Designing a minibinder against bacterial riboflavin synthase

The target is a bacterial riboflavin synthase, the enzyme that carries out the last step in making vitamin B2. The site takes in the loop at its N-terminus, some loops from the middle of the chain, and the helices and loops near its C-terminus.

Target sequence: MRFRFVRIRRTVVFTGLVEEIGQIKTVRAAGASRQFAISAPKITADIKIDDSICINGVCLTVIRHDADSFEVQAVDETLRKTNLGQLQTGSKVNLERALRPTDRLGGHFVQGHVDGTARIISLEPQAAGKLMTVEVPESLCRYVIQHGSIALDGVSLTVARLAGNSITLALIPHTLASTTLGLRRPGDSLNVETDLLGKYIEKLMTHSAHGTEGIIDKLKAGGYITSQ

Starting binder, 82 residues with three helices: DDIDFDNMSPEELVALIEIAMYMYYAVSQAGEEFTEEAYEKGEKAVEKFLEDNPKKKKIFNKHKGELRELFEDFADIMEELQ

This is the structural model for those sequences.
């Protein structure tokens, strides 16, 4: 049996499971772009030029590397639309290498394409960990699924509660210790990537493909499509 | 009418959609046109990805027909999103 003709483009994917907290060594202007040199002794052990790395959830290409650091370049649009525009020497960043065929499968499907930024409203200590509440732009809220996944600064998190434009996430001690989320304060800006599942659902709802009515009804019954 | 979802829970459907996303990734790594051979290689790769997730692996094996339909829909949508 032959599929309909579809040409599949090579896809880079991440999991939202941060491998290392890196540190910005240098920031160098290149016109409207910036080049970042990032200290990352753990992940640089096995990278090469042209590899994709998620930096705070932003997929960028390695242009140079040495034994304990690598360099990437962020174009102006990326700097304006993400918190990468705020990075300076000493800034800490979440790092994840692109998924390889032999790698673990965890987290959720993360493209490294940041949709916007969210602002931390509160961080409430818990018996173990913290509850973080963030305000997400209204334009992204329609893609957020209660009990679904979201990536904040490249960290795969489960949406514990969704109320209006506010999302509450439970940050367990491991997440606080192994990511930059443990260093954040109210008012800080986080890069947001909504789950591709939410974008897929929105596409299904805006134009029917053959046999998709049952998908939408099933997802509504399960609470994955909220009232709008 | 190509997909019968009456025999799966909403949670199983979400898992299957996520598996279709990984299927898309796996097929894309071949750098080939979309063929039966590329899809079969993708299935083997996804089965390996799921070795540590027995719940999703069971769903993958139970719903291979539905997965194929979802994959084709997902691939069309990814073309539009890029």
């Amino acid at each position: 049996m032959r599929f309909r003709f579809v040409r599949i483009r090579r896809t880079v994917v991440f999991t939202g499971l941060v491998e290392e907290i890196g540190q910005i060594k240098t920031v160098r202007a290149a016109g409207a772009s910036r080049q970042f040199a990032i200290s990352a002794p753990k992940i640089t052990a096995d990278i090469k030029i042209d590899d994709s790395i998620c930096i705070n959830g932003v997929c960028l290409t390695v242009i140079r590397h040495d034994a304990d650091s690598f360099e990437v370049q962020a174009v102006d649009e990326t700097l304006r639309k993400t918190n990468l525009g705020q990075l300076q020497t000493g800034s800490k960043v979440n790092l994840e290498r692109a998924l390889r065929p032999t790698d673990r499968l965890g987290g959720h499907f993360v493209q490294g394409h940041v949709d916007g930024t969210a602002r931390i409203i509160s961080l409430e200590p818990q018996a173990a960990g913290k509850l973080m509440t963030v305000e997400v732009p209204e334009s992204l809220c329609r893609y957020v699924i209660q009990h679904g996944s979201i990536a904040l600064d490249g960290v795969s998190l489960t949406v514990a509660r969704l109320a209006g434009n506010s999302i509450t996430l439970a940050l367990i001690p491991h997440t606080l210790a192994s990511t930059t989320l443990g260093l954040r304060r109210p008012g800080d800006s986080l890069n947001v990537e909504t789950d591709l599942l939410g974008k897929y659902i929105e596409k299904l709802m805006t134009h029917s493909a053959h046999g998709t009515e049952g998908i939408i009804d099933k997802l509504k019954a399960g609470g994955y499509i909220t009232s709008q | 009418d190509d997909i019968d979802f009456d025999n799966m829970s909403p949670e199983e459907l979400v898992a299957l959609i996520e598996i279709a996303m990984y299927m898309y990734y796996a097929v894309s790594q071949a750098g080939e046109e979309f063929t039966e051979e590329a899809y079969e290689k993708g299935e083997k790769a996804v089965e390996k990805f799921l070795e540590d997730n027995p719940k999703k692996k069971k769903i993958f094996n139970k719903h291979k027909g539905e997965l194929r339909e979802l994959f084709e829909d997902f691939a069309d949508i990814m073309e539009e999103l890029q």

All structures and outcomes here are computed, not measured. Each variant is compared with the template, meaning the best design so far. Mutations come in groups, so explanations are inferences.

The first variant changes tyrosine 25 to arginine and valine 27 to glutamine. Binder Tyr25 rests on target Val13 and Leu99 and hydrogen-bonds to the Leu99 backbone, while Val27 touches target Ile8. The pair is a predicted loss for binding. Gln27 still meets Ile8, but Arg25 trades Leu99 for target Leu105, His108 and Phe109. A flexible, charged side chain may suit this greasy patch less well than a ring.

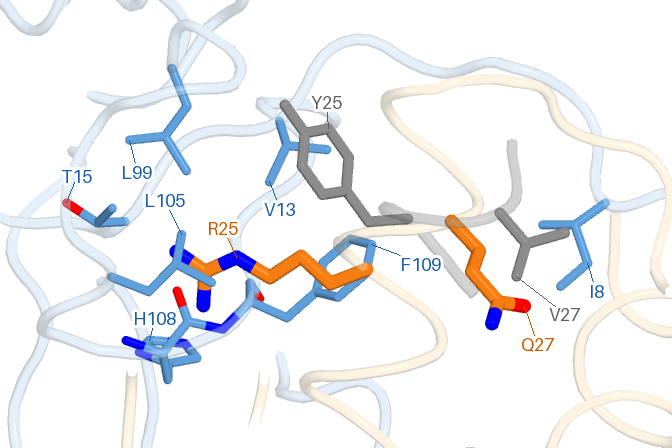
Tyrosine 25 to arginine and valine 27 to glutamine near target Ile8, Val13, Leu99, His108 and Phe109, with old side chains gray, new ones orange and target residues blue. Here and below, any dashes link polar atoms that lie close in one sampled model; the text goes by what most predictions agree on, which may be fewer bonds.

Next come aspartate 2 to lysine, at a position with no lasting target contact, and tyrosine 24 to histidine, where the ring lies against target Ile8. The computed outcome for engagement is an improvement, and this becomes the template. Lys2 stays free and His24 keeps Ile8. Binder Ser28 and Gln29 gain hydrogen bonds to target Thr11 and Arg10, so perhaps the smaller ring lets that loop settle.

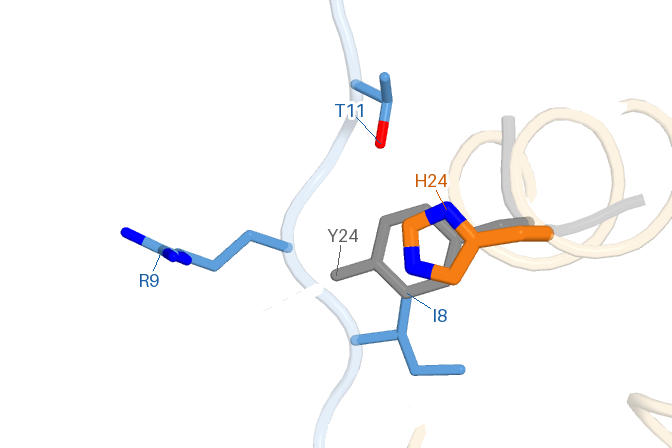
Tyrosine 24 to histidine beside target Ile8, Arg9 and Thr11.

Another variant combines phenylalanine 5 to tyrosine, isoleucine 17 to proline and phenylalanine 34 to tryptophan. Binder Phe5 lies on target Gly214, Ile215 and Lys218, and Ile17 on Leu197 and Tyr200. Phe34 covers target Val6 and Ile8, pairing backbones with Val6. Binding-wise, the variant is predicted to be impaired. Tyr5 shifts toward target Leu204, and Trp34 adds Phe3 but loses the backbone pairing, though it still bonds to Val6. Pro17 keeps the old contacts, but proline probably strains the first helix.

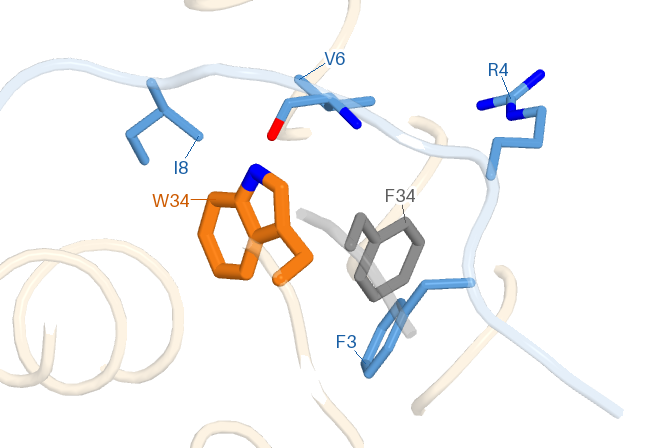
Phenylalanine 34 to tryptophan among target Phe3, Arg4, Val6 and Ile8.

Glutamate 11 to aspartate comes with arginine 68 to glutamine. Binder Glu11 grazes target Tyr224, and Arg68 has no steady partner in this template. Together they are a modelled loss for binding. Asp11 hydrogen-bonds to Tyr224 and Gln68 to the target Arg4 backbone, but binder Ser28 and Gln29 lose bonds to target Thr11 and Arg10, which may matter more.

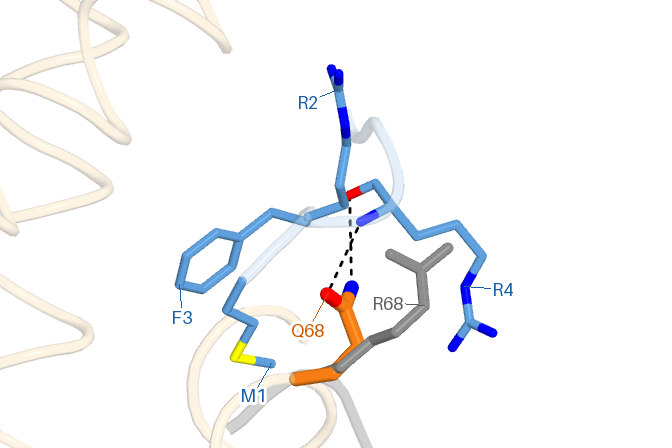
Arginine 68 to glutamine near target Met1, Arg2, Phe3 and Arg4.

Glutamate 11 to aspartate returns with valine 14 to isoleucine and aspartate 73 to isoleucine. Binder Val14 touches target Tyr224, and Asp73 has no steady contact. The predicted outcome is no real change, so the template stays. Asp11 again bonds to Tyr224 and Ile14 adds target Leu219, while Ile73 only brushes the region around Leu204. Binder Met21 leaves target Phe109, possibly offsetting the additions.

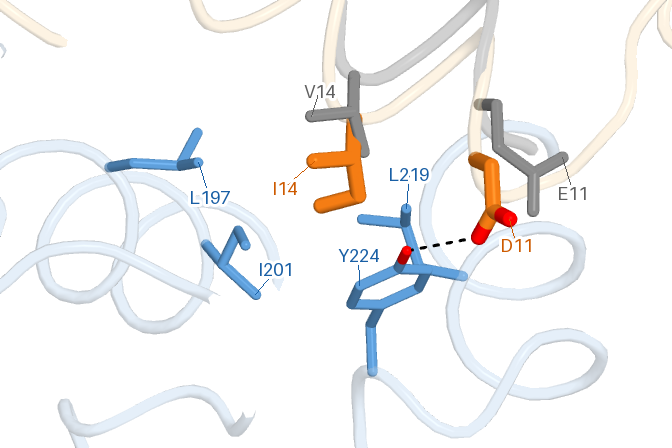
Valine 14 to isoleucine and glutamate 11 to aspartate near target Leu197, Ile201, Leu219 and Tyr224.

Phenylalanine 34 to tryptophan is now joined by aspartate 73 to tryptophan and glutamate 79 to isoleucine. Binder Phe34 pairs with target Val6, Asp73 is free, and Glu79 touches target Ile8 and forms a salt bridge with Arg9. Modelled binding is impaired. Trp73 finds target Leu204, Thr212 and Ile215, but Trp34 loses the backbone pairing and Ile79 exchanges its contacts for Val6. The extra hydrophobic contact apparently cannot repay the lost polar anchors.

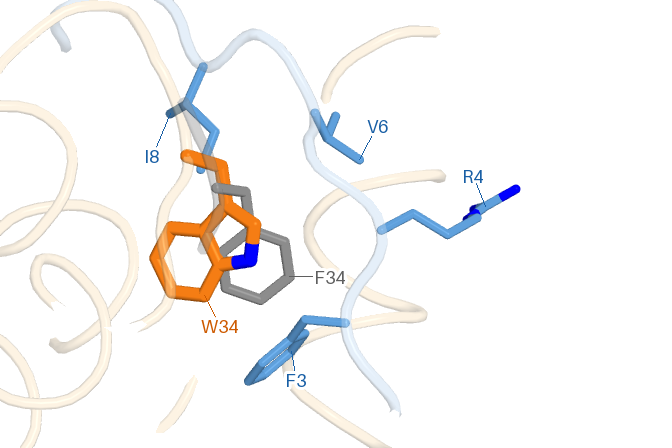
Phenylalanine 34 to tryptophan against target Phe3, Arg4, Val6 and Ile8.

Methionine 8 to isoleucine is paired with glutamine 82 to asparagine. The binder's Met8 backbone bonds to target Lys218, and Gln82 skims Arg9, Thr11 and Gln111. The pair is computed to be binding-neutral and is not kept. Ile8 preserves the bond, as a backbone contact can survive a new side chain, and Asn82 rests on target Arg9.

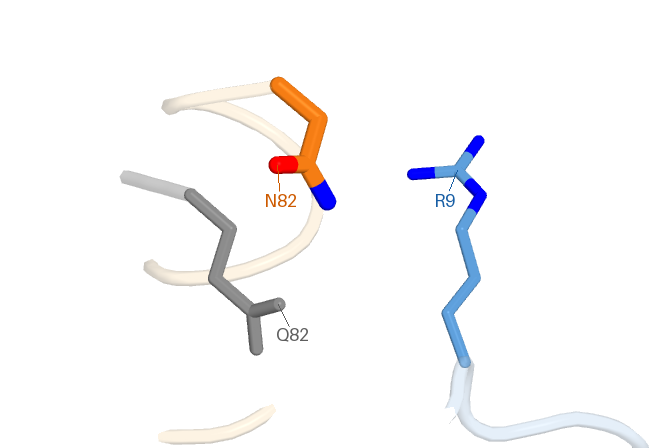
Glutamine 82 to asparagine beside target Arg9, with the old binder laid onto the new pose.

The next mutations are valine 14 to isoleucine, isoleucine 17 to alanine and isoleucine 77 to leucine. Binder Val14 meets target Tyr224, Ile17 meets Leu197 and Tyr200, and Ile77 meets Tyr200 and Lys203. The predicted outcome for engagement is an improvement, and all three enter the template. Ile14 keeps Tyr224, Ala17 keeps only Tyr200, and Leu77 adds Lys199. Binder Met21 now reaches Tyr200 too. Alanine and leucine both favor helices, and the smaller residue at 17 may make room for that target ring.

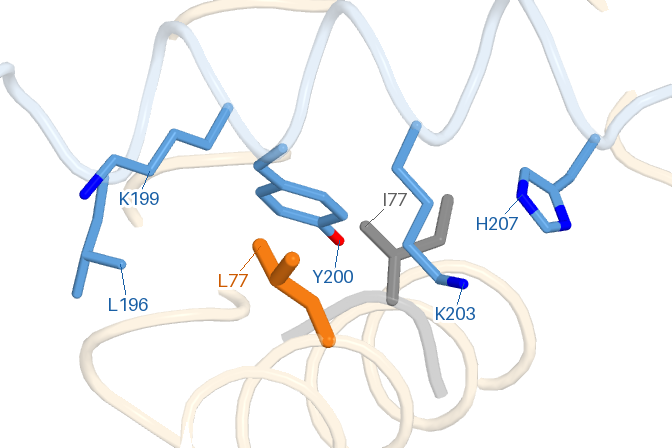
Isoleucine 77 to leucine near target Leu196, Lys199, Tyr200 and Lys203.

Then come phenylalanine 34 to tyrosine and glutamate 72 to arginine. Binder Phe34 nestles along the target's N-terminal loop, pairing with Val6, while Glu72 touches Phe3 and bonds through its backbone to Arg4. Predicted binding is badly impaired. Tyr34 loses the pairing, as tryptophan does, and Arg72 moves to the target Arg2 backbone. Binder Asp73 also loses the salt bridge it makes with Arg4 in this template. Positive charge is probably unwelcome beside this arginine-rich loop.

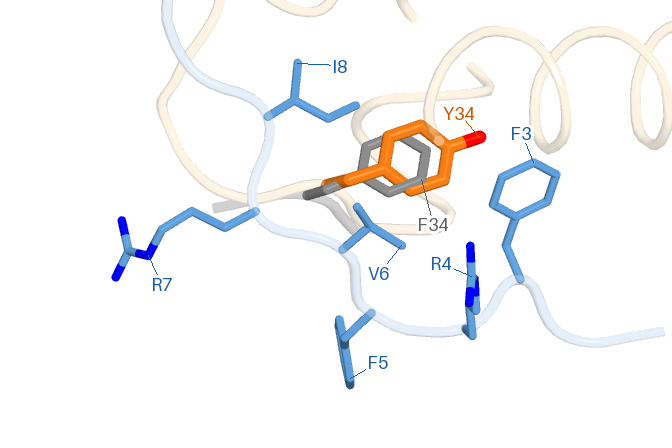
Phenylalanine 34 to tyrosine along target Phe3 through Ile8.

Tyrosine 25 to leucine comes with tyrosine 39 to leucine. Binder Tyr25 contacts target Val13, Leu99 and Phe109, and Tyr39 contacts Phe3. This is a large predicted loss for binding. Leu39 keeps Phe3, but Leu25 loses Leu99 and has no hydroxyl to bond to its backbone. Binder Ser28 and Gln29 lose hydrogen bonds too. Taken with the arginine variant, this suggests position 25 needs both the ring and its polar tip.

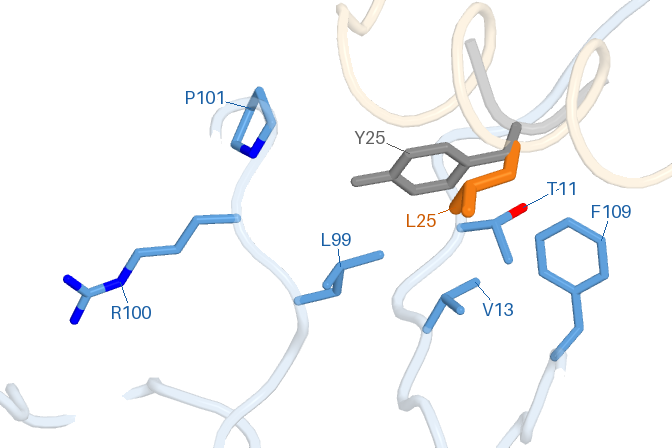
Tyrosine 25 to leucine near target Val13, Leu99, Pro101 and Phe109.

The following variant has lysine 2 to threonine and alanine 75 to phenylalanine. In this template binder Lys2 touches target His210, and Ala75 touches target Phe5. The computed outcome for engagement is a large loss. Thr2 makes no steady contact, and Phe75 extends to target Ile8 as binder Phe71 loses it. Binder Leu70 also leaves target Tyr200 and Leu204, so the added bulk may displace the third helix.

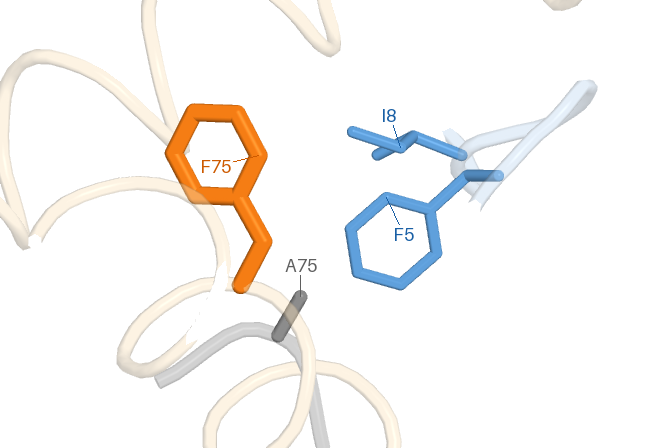
Alanine 75 to phenylalanine against target Phe5 and Ile8.

Tyrosine 22 to histidine is combined with glutamate 72 to aspartate. Binder Tyr22 lies on target Phe109, and Glu72 contacts Phe3 and Arg4. Binding-wise, the variant is predicted to be severely impaired. His22 adds target Leu105, and Asp72 gains a salt bridge with Arg4 but leaves Phe3. Binder Tyr25 loses its bond to target Leu99, and Leu70 and Asp73 leave Leu204. Those indirect losses may be the cause, and keeping the charge at 72 is not enough here.

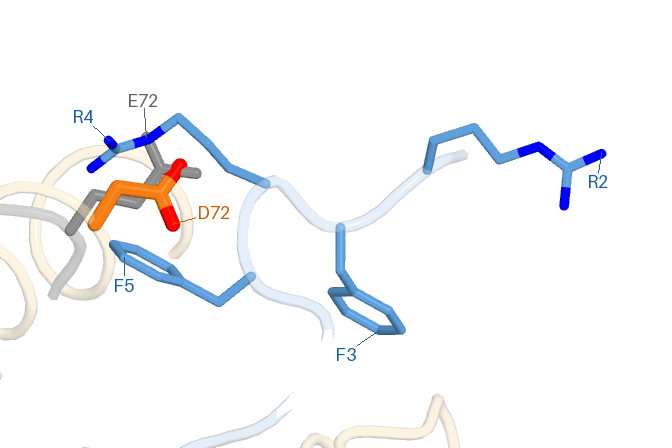
Glutamate 72 to aspartate near target Arg2, Phe3, Arg4 and Phe5.

Aspartate 73 to isoleucine now comes with phenylalanine 74 to tyrosine. Binder Asp73 forms a salt bridge with target Arg4 and touches Leu204, while Phe74 covers Leu196 and Tyr200. The pair is a large predicted gain for binding and becomes the template. Ile73 sits against target Tyr200, Lys203, Leu204 and His207, Tyr74 keeps Tyr200, and binder Phe5 pairs backbones with target His210. Hydrophobic burial at 73 is a plausible reason. However, Ile73 hardly reaches the target in the earlier neutral variant, so any benefit likely depends on Tyr74 or the mutations kept since.

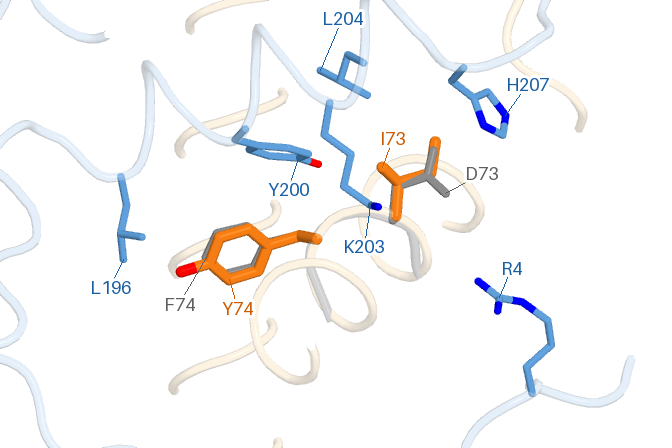
Aspartate 73 to isoleucine and phenylalanine 74 to tyrosine near target Arg4, Tyr200, Lys203, Leu204 and His207.

Isoleucine 3 to valine accompanies proline 10 to alanine. Binder Ile3 brushes target His207, Ala209 and His210, and Pro10 rests on Ile215, Lys218 and Tyr224. The modelled outcome is essentially no change, and the template stands. Ala10 swaps Ile215 for Leu219. Val3 pairs backbones with His207 and Ala209 while binder Phe5 loses its pairing with His210, which looks like an even trade.

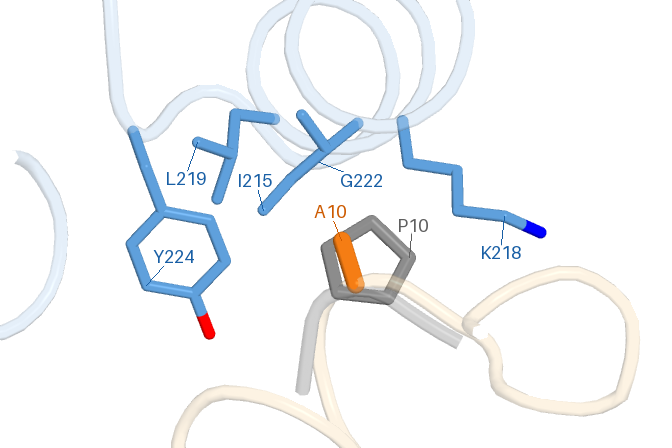
Proline 10 to alanine near target Ile215, Lys218, Leu219 and Tyr224.

Alanine 20 to asparagine is tried with isoleucine 73 to glutamine. Both old binder residues touch target Tyr200, and Ile73 also meets Lys203, Leu204 and His207. Computed binding is heavily impaired. The pose shifts, Asn20 has no steady contact, and Gln73 only skims target Leu204, His210 and Thr212. Polar amides probably fit poorly against the Tyr200 ring, though neither mutation is tested alone.

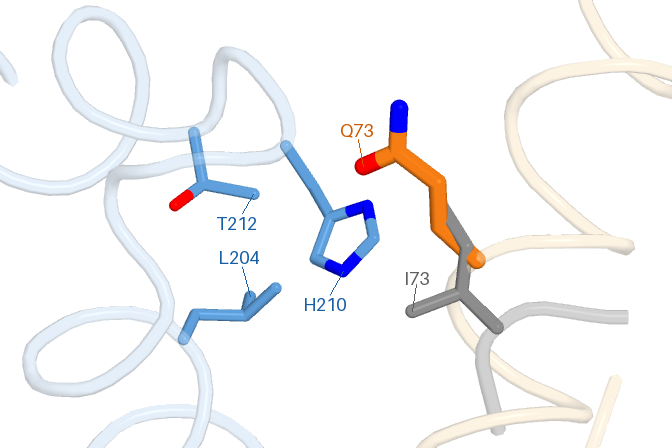
Isoleucine 73 to glutamine near target Leu204, His210 and Thr212, with the old binder laid onto the new pose.

The best design carries Lys2, Ile14, Ala17, His24, Ile73, Tyr74 and Leu77. Its predicted binding is far better than the starting binder's, and the modelled interface is confident.

Final sequence: DKIDFDNMSPEELIALAEIAMYMHYAVSQAGEEFTEEAYEKGEKAVEKFLEDNPKKKKIFNKHKGELRELFEIYADLMEELQ

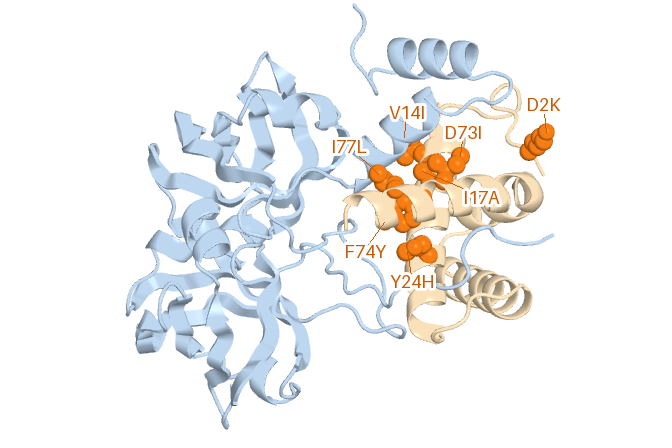
The final complex, with the target pale blue, the binder pale orange and side chains that differ from the start as orange spheres.

The predictions favor a largely hydrophobic cradle around target Tyr200: small residues at binder positions 17 and 20, Met21, aliphatic side chains at 73 and 77, and a ring at 74. They favor tyrosine at binder 25 for target Val13, Leu99 and Phe109, with Ser28 and Gln29 bonding to target Arg10 and Thr11. Along the target's N-terminal loop, they favor phenylalanine at 34 paired with Val6, glutamate at 72 and a small residue at 75. Binder positions 3, 8, 10 and 82 appear tolerant of modest changes.

With the caveat that no mutation is isolated, the predictions argue against proline at 17, polar amides at 20 and 73, larger rings at 34, bulk at 75 and replacing Tyr25 or Glu72. They also suggest checking the whole interface after each mutation, since a new local contact often comes with losses elsewhere.